Engineer: The target is small ribosomal subunit protein uS17 from the Parcubacteria group, possibly just one domain of it: MRTLIGTIVSNRMQKTVVVRVDRLERHPKYRKYFRASRKLKAHAQDAAACGIGDVVKIAETRPLSKQKRWRVVEVVRRAPRDVEVEETAVESVDQAS

The starting minibinder is: DREIIEELLDMLEYLREIAREEGRLSPSGIALLFQILMELRDVVRRMVPDREDRRRLMRRIDRIERRLERAYRYEDYNEIFEGMFEILDELRRQ

A model of the two together, with the target as the first chain:
Amino acid sequence: MRTLIGTIVSNRMQKTVVVRVDRLERHPKYRKYFRASRKLKAHAQDAAACGIGDVVKIAETRPLSKQKRWRVVEVVRRAPRDVEVEETAVESVDQAS
Amino acid sequence: DREIIEELLDMLEYLREIAREEGRLSPSGIALLFQILMELRDVVRRMVPDREDRRRLMRRIDRIERRLERAYRYEDYNEIFEGMFEILDELRRQ
């Protein structure tokens, strides 16, 4: 059973949240890290209780629908409710080419 | 699995530099720290043969994780980064 850690980016669906999972990849030549991300739909029994920006652990499960193959196992960190979530505001600021 | 330890150290240093430069970590950065902690647990399970040493290291990881669950500002992250570096350095010396 595979598990991933990601952040909630949508909780407007019933029993479904959208989770962004990031990875750091190193460019072999430049030794510079780049962020790669993907969005996954995950089953959540109480999706409204999963706030935007919350960090969650998700586990792979049997397909619950065409696009839903994950479920939320736990909320590992809740976002502060008055904190602004910056999802893609500054990307690649260290491109000092 | 010394290559994974070096990779985790490099990723951790990258995140620390971002946190230092920006004065905070985004939710994405926090999620990556949790991911590193999960990978660290896997490394401890594979590389530490003594049961008591494994439990001691797992308890240290648990304490760091609990701090990260409640960390919202840069000053909260410094102890988290240092604790993770200490564990990784300890594993590298084995």

Analyst: All the structures and outcomes here are computed predictions of the interface, not measurements.

Engineer: The first step is Y14H+A31I+F34V. Is it predicted to bind more tightly or more loosely than the start?

Analyst: Far more loosely, with no reliable pose. On the binder's first helix, Y14 rests against target L24 and Y33. On its second, A31 sits against target G6 and V55, while F34 covers I5, V55, V76 and R77. Isoleucine may crowd a close fit and valine may leave a gap, but the three effects can't be separated.

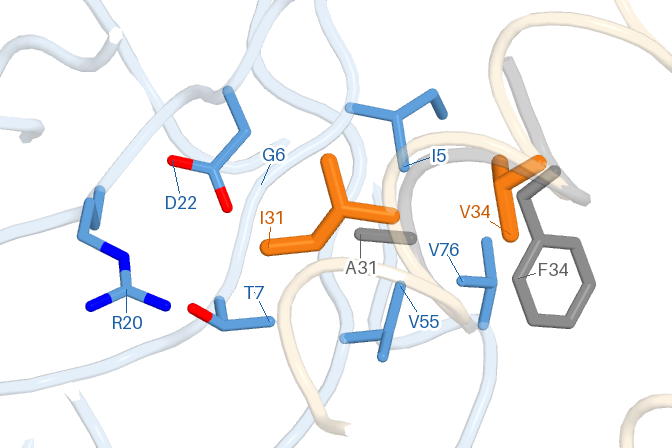
A31I+F34V laid onto the earlier pose near target I5, G6, V55 and V76, with old side chains gray, new ones orange and target residues blue. These views use one predicted model apiece and draw its polar contacts as dashes; the text follows the consensus of the predictions, so the two can differ.

Engineer: Would M11L+S28D lose grip on the target?

Analyst: Yes, the predicted grip loosens sharply, and the pose is uncertain. Binder M11 touches target L24 and Y33, and binder S28 hydrogen-bonds to target D22. Aspartate there would put two negative charges together, a plausible cause, though the leucine could also contribute.

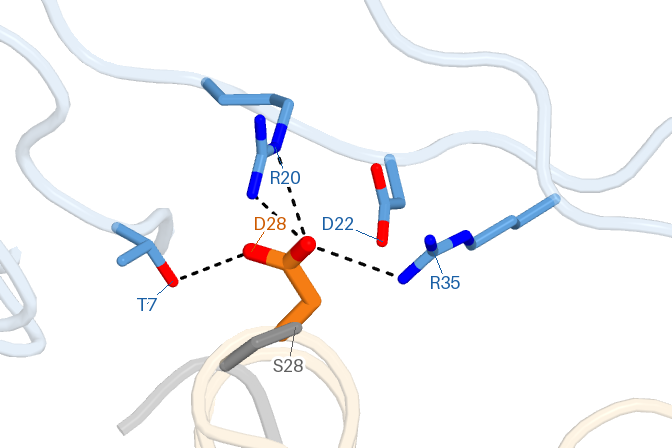
S28D with target T7, R20, D22 and R35.

Engineer: Is Q35R+L68R+A71L likely to gain or lose affinity?

Analyst: It is expected to lose a great deal, with no dependable placement. Binder Q35 hydrogen-bonds to the backbone of target I5, and the backbones of binder L68 and A71 bond to target R77. Larger side chains might disturb that arrangement, and the added arginines might repel this basic target.

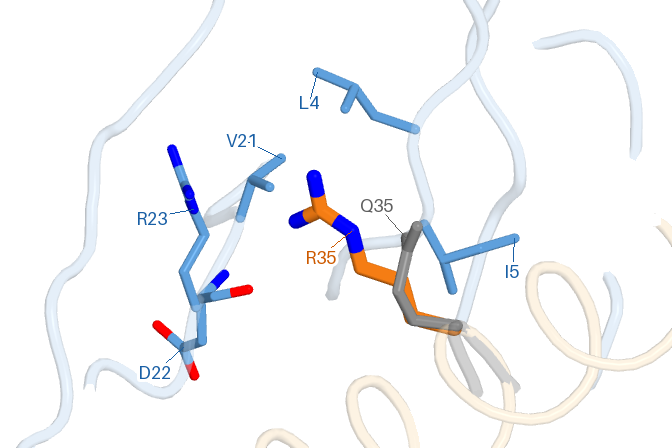
Q35R laid onto the earlier pose near target L4, I5, D22 and R23.

Engineer: Is binding lower or higher after L15N+L68M+Y72R?

Analyst: Lower, in the prediction. Polar N15 gives up the leucine's contact with target L24. Binder Y72 lay against target R77 and P80 and bonded to the R78 backbone, whereas R72 only grazes R77. Binder M68 keeps its backbone bond, and binder Y77 gains a hydrogen bond to target R77, but the lost packing probably outweighs that.

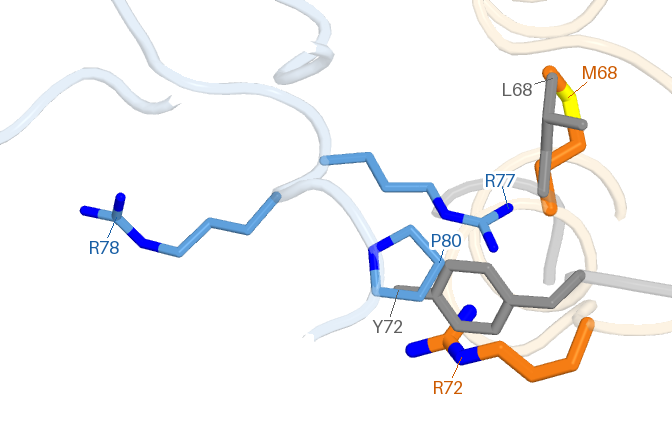
Y72R+L68M with target R77, R78 and P80.

Engineer: Does Y14H+L32H+L68V retain, exceed or fall short of the starting binding?

Analyst: It is predicted to fall far short, without a trustworthy pose. Binder Y14 and L32 both lean on target L24, and L32 also meets D22 and R23. Two polar histidines may suit that greasy patch poorly, while valine, a weak helix former, could unsettle the backbone that holds target R77.

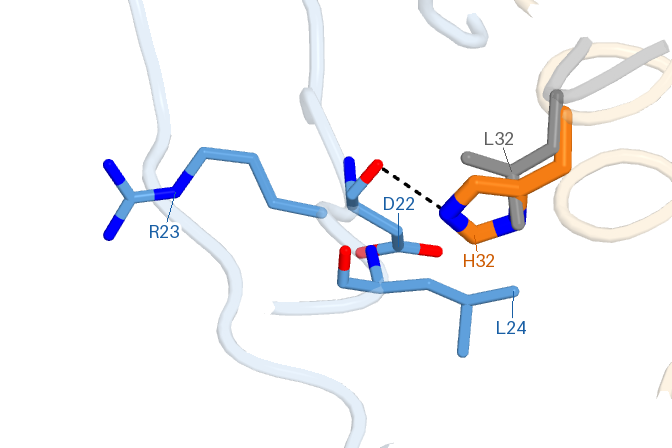
L32H with target D22, R23 and L24.

Engineer: Is L15N+M38F+Y72D a tighter or a looser binder?

Analyst: Looser, by prediction, and its position is unclear. It again replaces the binder's L15 and Y72, and trades flexible M38, which touches target I5, for a rigid ring. Sharing two altered positions with an earlier loss, it says little about phenylalanine itself.

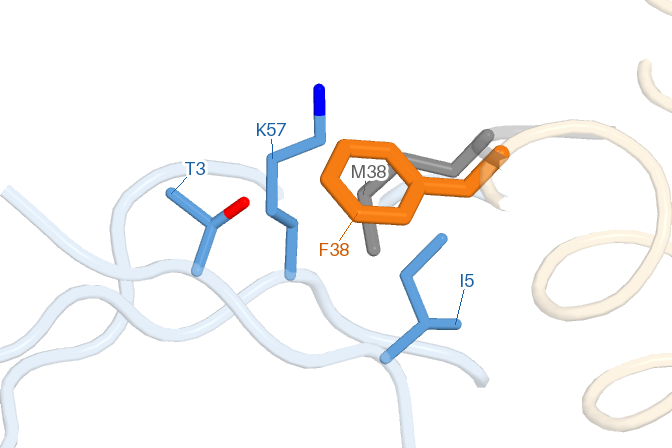
M38F with target T3, I5 and K57.

Engineer: Would F34W alone weaken the grip?

Analyst: Yes, severely in the model, leaving no convincing pose. This isolates binder position 34, on the second helix. Tryptophan is also aromatic, but is presumably too large for the space among target I5, V55, V76 and R77.

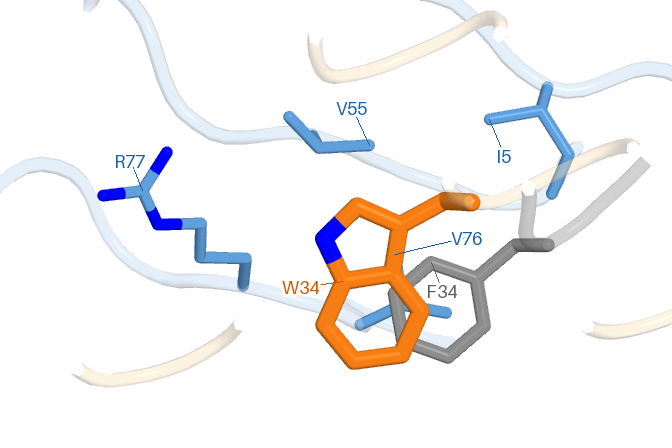
F34W with target I5, V55, V76 and R77.

Engineer: Should D10I+S28Q gain or lose affinity?

Analyst: Neither; predicted affinity roughly holds, so the start remains the best design so far. Binder I10 still touches target Y33 but loses the salt bridge to R26. Binder Q28 rests on target R20 and D22 in place of serine's hydrogen bond, and binder Q35 loses its bond to target I5. Those polar links appear dispensable or offset here.

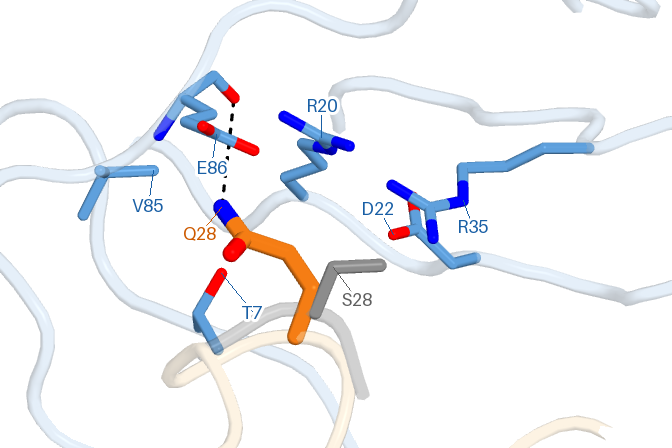
S28Q with target T7, R20, D22 and R35.

Engineer: Does A31Y+F34S+Y72F raise or lower binding?

Analyst: It lowers predicted binding greatly, and no pose is credible. The binder gets a bulky ring where alanine fitted against target G6 and V55, loses its ring at 34, and sheds the hydroxyl of Y72. Crowding beside a new cavity is a reasonable guess.

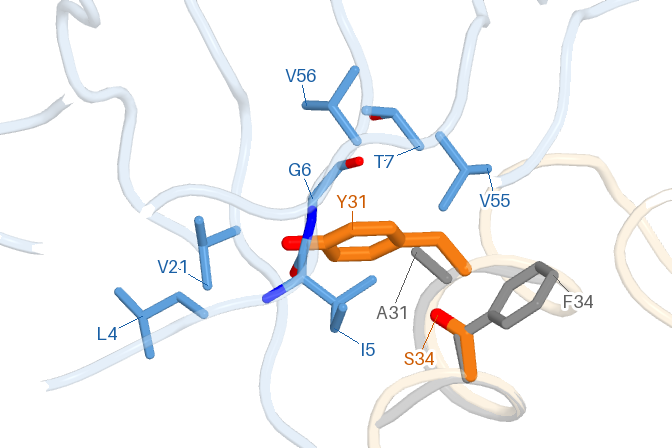
A31Y+F34S laid onto the earlier pose near target I5, G6, T7 and V55.

Engineer: Does Y14V+L32M+E69A match, beat or trail the start?

Analyst: It beats it in the prediction and becomes the best design so far. Binder V14 still meets target L24 and Y33, M32 still meets D22, R23 and L24, and A69, on the third helix, only brushes V76 and R77, as glutamate did. Flexible methionine might fit more snugly, but the unchanged contacts don't explain the gain.

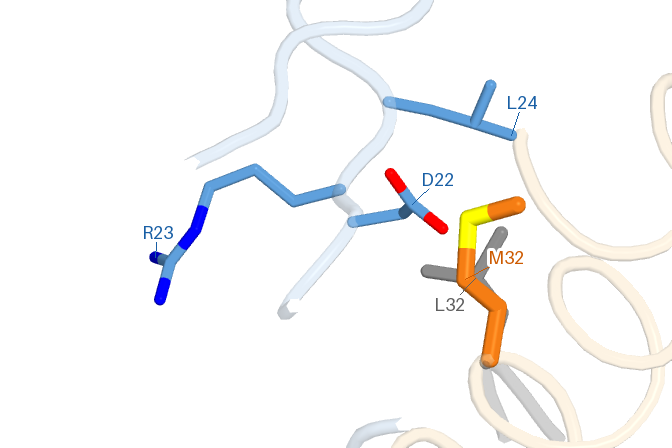
L32M with target D22, R23 and L24.

Engineer: On that design, is E21R+G29E+D62A tighter or looser?

Analyst: Tighter as modelled, and all three swaps carry forward. Binder G29 had no stable contact, but E29 reaches from the second helix to lie against target R35 and form a salt bridge. Binder S28 also gains a bond to R35, and A31 now touches target I5. With binder positions 21 and 62 making no lasting contact, the new charge pair is the likeliest reason, though it isn't isolated.

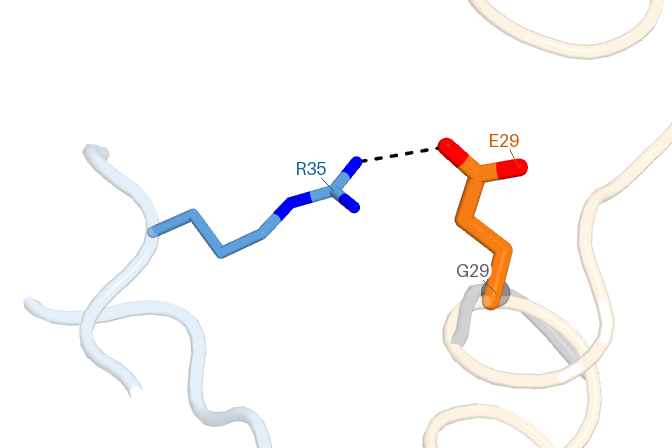
G29E with target R35.

Engineer: Would L15Y cost any grip?

Analyst: Yes, a large amount is predicted to go. Binder L15 touched target L24, while tyrosine finds no lasting partner. Binder E29 also loses packing against target R35, and A31 against I5. Since asparagine lost the L24 contact too, this spot seems to need leucine's combination of size and hydrophobicity.

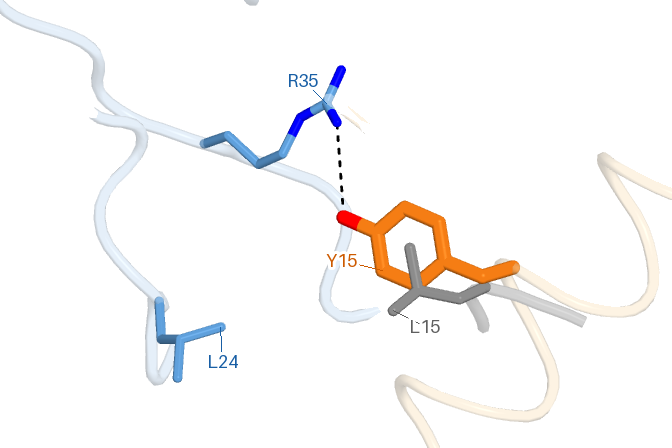
L15Y with target L24 and R35.

Engineer: Is R67M likely to gain or lose affinity?

Analyst: Likely neither, so it isn't kept. Neither side chain at this position on the binder's third helix engages the target, and new packing of binder Q35 on target I5 makes no clear difference to the prediction.

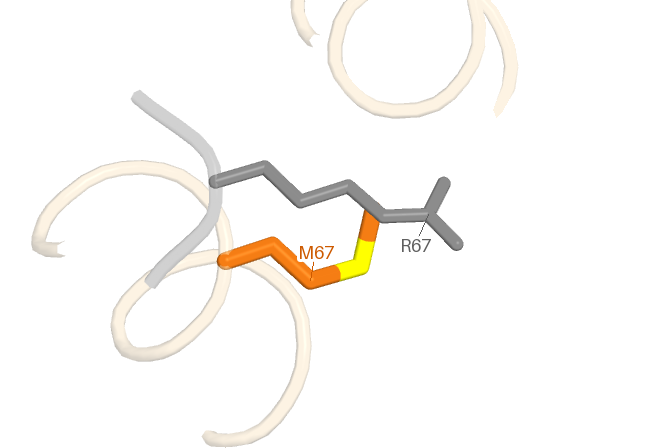
R67M, with no target residue close enough to be drawn.

Engineer: Is binding lower or higher after D10G?

Analyst: Predicted binding is higher, and the swap is kept. In the best design so far, binder D10 only leans on target Y33, without its original salt bridge, and glycine hardly reaches Y33. Shedding an unpaired charge may help, but isoleucine brought no gain in its earlier pairing, and the contacts offer no clear reason.

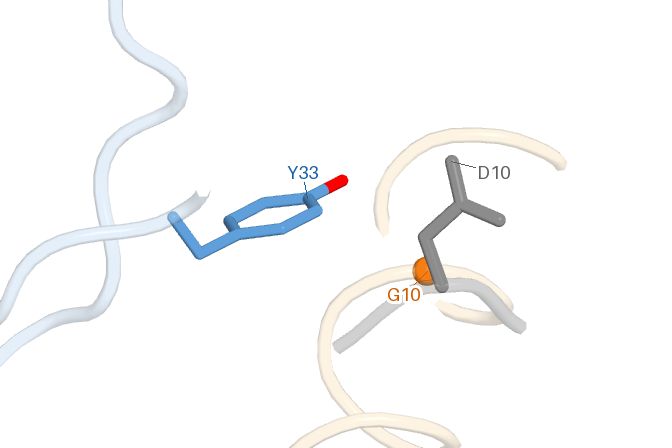
D10G with target Y33.

Engineer: Does I30E retain, exceed or fall short of that binding?

Analyst: It falls short in the model. Binder I30 rests on target V55 and R77. Glutamate forms a salt bridge with R77 but leaves V55, and binder Y72 loses its bond to the target's R78 backbone. The charge pair apparently can't repay the lost nonpolar contact and the cost of pulling an acid from water.

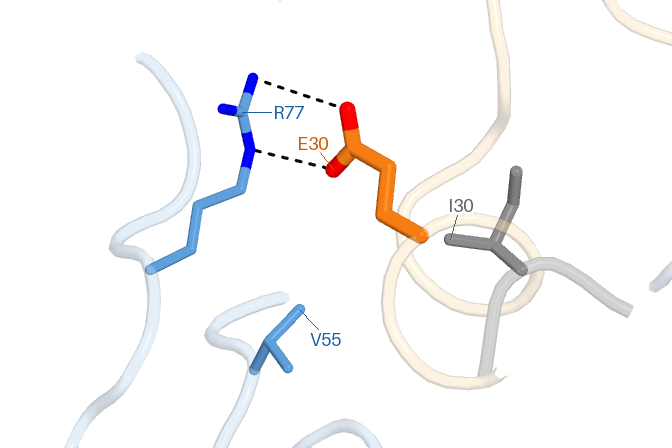
I30E with target V55 and R77.

Engineer: Is P27Q+S28G+M38L tighter or looser?

Analyst: Neither; predicted affinity is about level, and the swaps aren't adopted. Binder P27 touched target T7 and G53, while Q27 hydrogen-bonds to the G53 backbone and R77 and lies against V55 and P80. Binder G28, however, forfeits serine's bonds to target R20, D22 and R35. Binder L38 keeps target I5 and exchanges T3 for K57. Gains and losses may cancel.

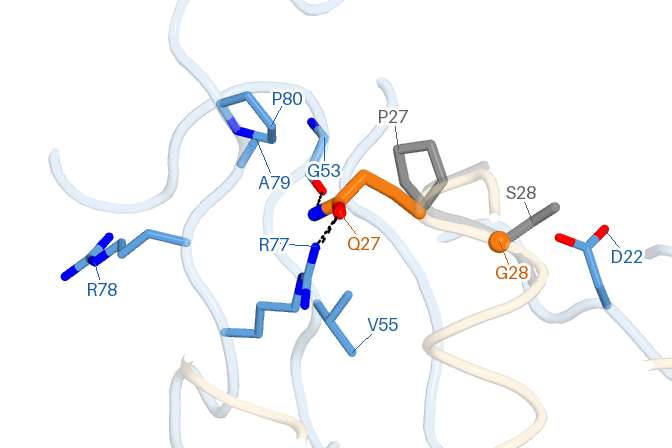
P27Q+S28G with target D22, G53, V55, R77 and P80.

Engineer: Would P27Q+R73T loosen the grip?

Analyst: No, the predicted grip tightens, making this the best design so far. Binder Q27 again bonds to the target's G53 backbone and R77, now resting on V55 and A79. Binder S28 keeps its bond to target D22, though not those to R20 and R35. Loop position 73 has no stable contact before or after, so glutamine's amide probably drives the gain, although R73T may help indirectly.

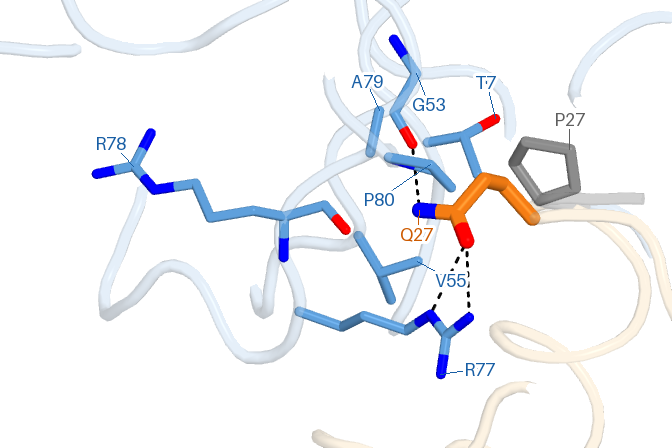
P27Q with target G53, V55, R77 and A79.

Engineer: Is V14Y+Q27L+Y77W set to gain or lose affinity?

Analyst: It is predicted to lose. Binder L27 touches target G53 but can't make glutamine's two hydrogen bonds, the most evident loss. Restored binder Y14 meets target L24 and Y33 as valine did. On the binder's fourth helix, Y77 only skimmed target R77, and tryptophan makes no lasting contact.

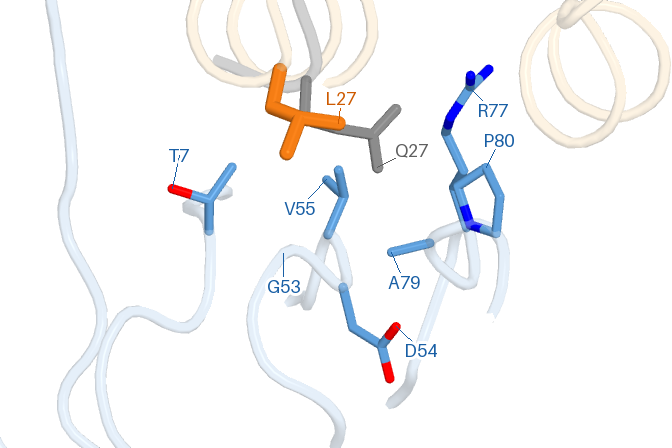
Q27L with target G53, V55, R77 and A79.

Engineer: Does Q27S+I30V+Q35H leave binding lower or higher?

Analyst: Lower, as computed. Binder S27 keeps the bond to target G53 but seems too short for V55, A79 and R77. Binder V30 still touches target R77, while H35 loses the bond to the I5 backbone. Binder L68 also lets go of target R77, and added contacts from binder Y72 and Y77 apparently don't compensate.

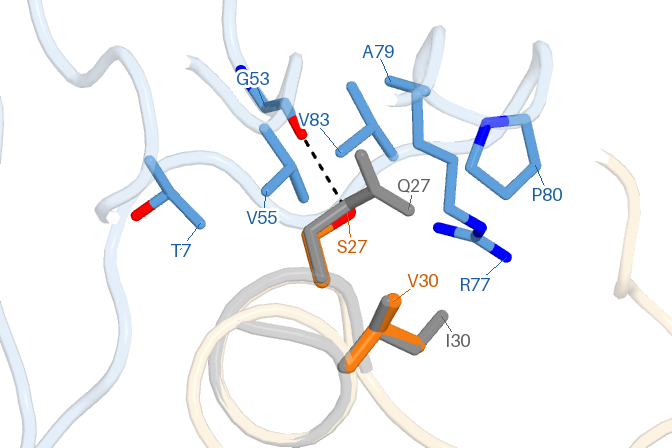
Q27S+I30V near target G53, V55, R77 and A79, with the old binder laid onto the new pose.

Engineer: Which design is best overall?

Analyst: The one carrying D10G+Y14V+E21R+P27Q+G29E+L32M+D62A+E69A+R73T. It has a confidently modelled interface and is predicted to bind far better than the start: DREIIEELLGMLEVLREIARREGRLSQSEIAMLFQILMELRDVVRRMVPDREDRRRLMRRIARIERRLARAYTYEDYNEIFEGMFEILDELRRQ

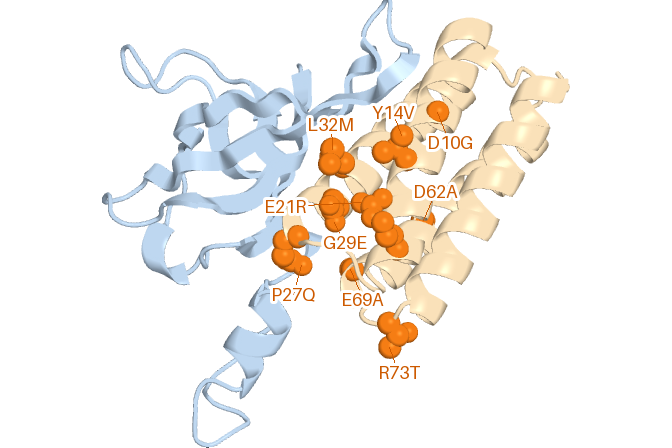
The final complex, with the target pale blue, the binder pale orange and side chains that differ from the start as orange spheres.

Engineer: What does this target want from a binder?

Analyst: The predictions favor a second helix fitted closely to the target's strands. That means small A31 against target G6 and V55, F34 against I5, V76 and R77, nonpolar I30 beside R77, and a flexible hydrophobic residue at 38 over I5. Binder M11, V14, L15 and M32 supply nonpolar cover for target L24, with the first two also reaching Y33.

Around that core, they favor well-placed polar groups: binder Q27 bridging target G53 and R77, S28 bonding to D22, E29 pairing with R35, and Q35 reaching the I5 backbone. The backbones of binder L68 and A71 also hold target R77.

The clearest things to avoid in the binder are tryptophan at 34, tyrosine at 15 and glutamate at 30, even with its salt bridge. Combined swaps also caution, less firmly, against bulk at 31, a small residue at 34, an acid at 28, histidines around target L24, and a shorter or nonpolar replacement for the binder's Q27.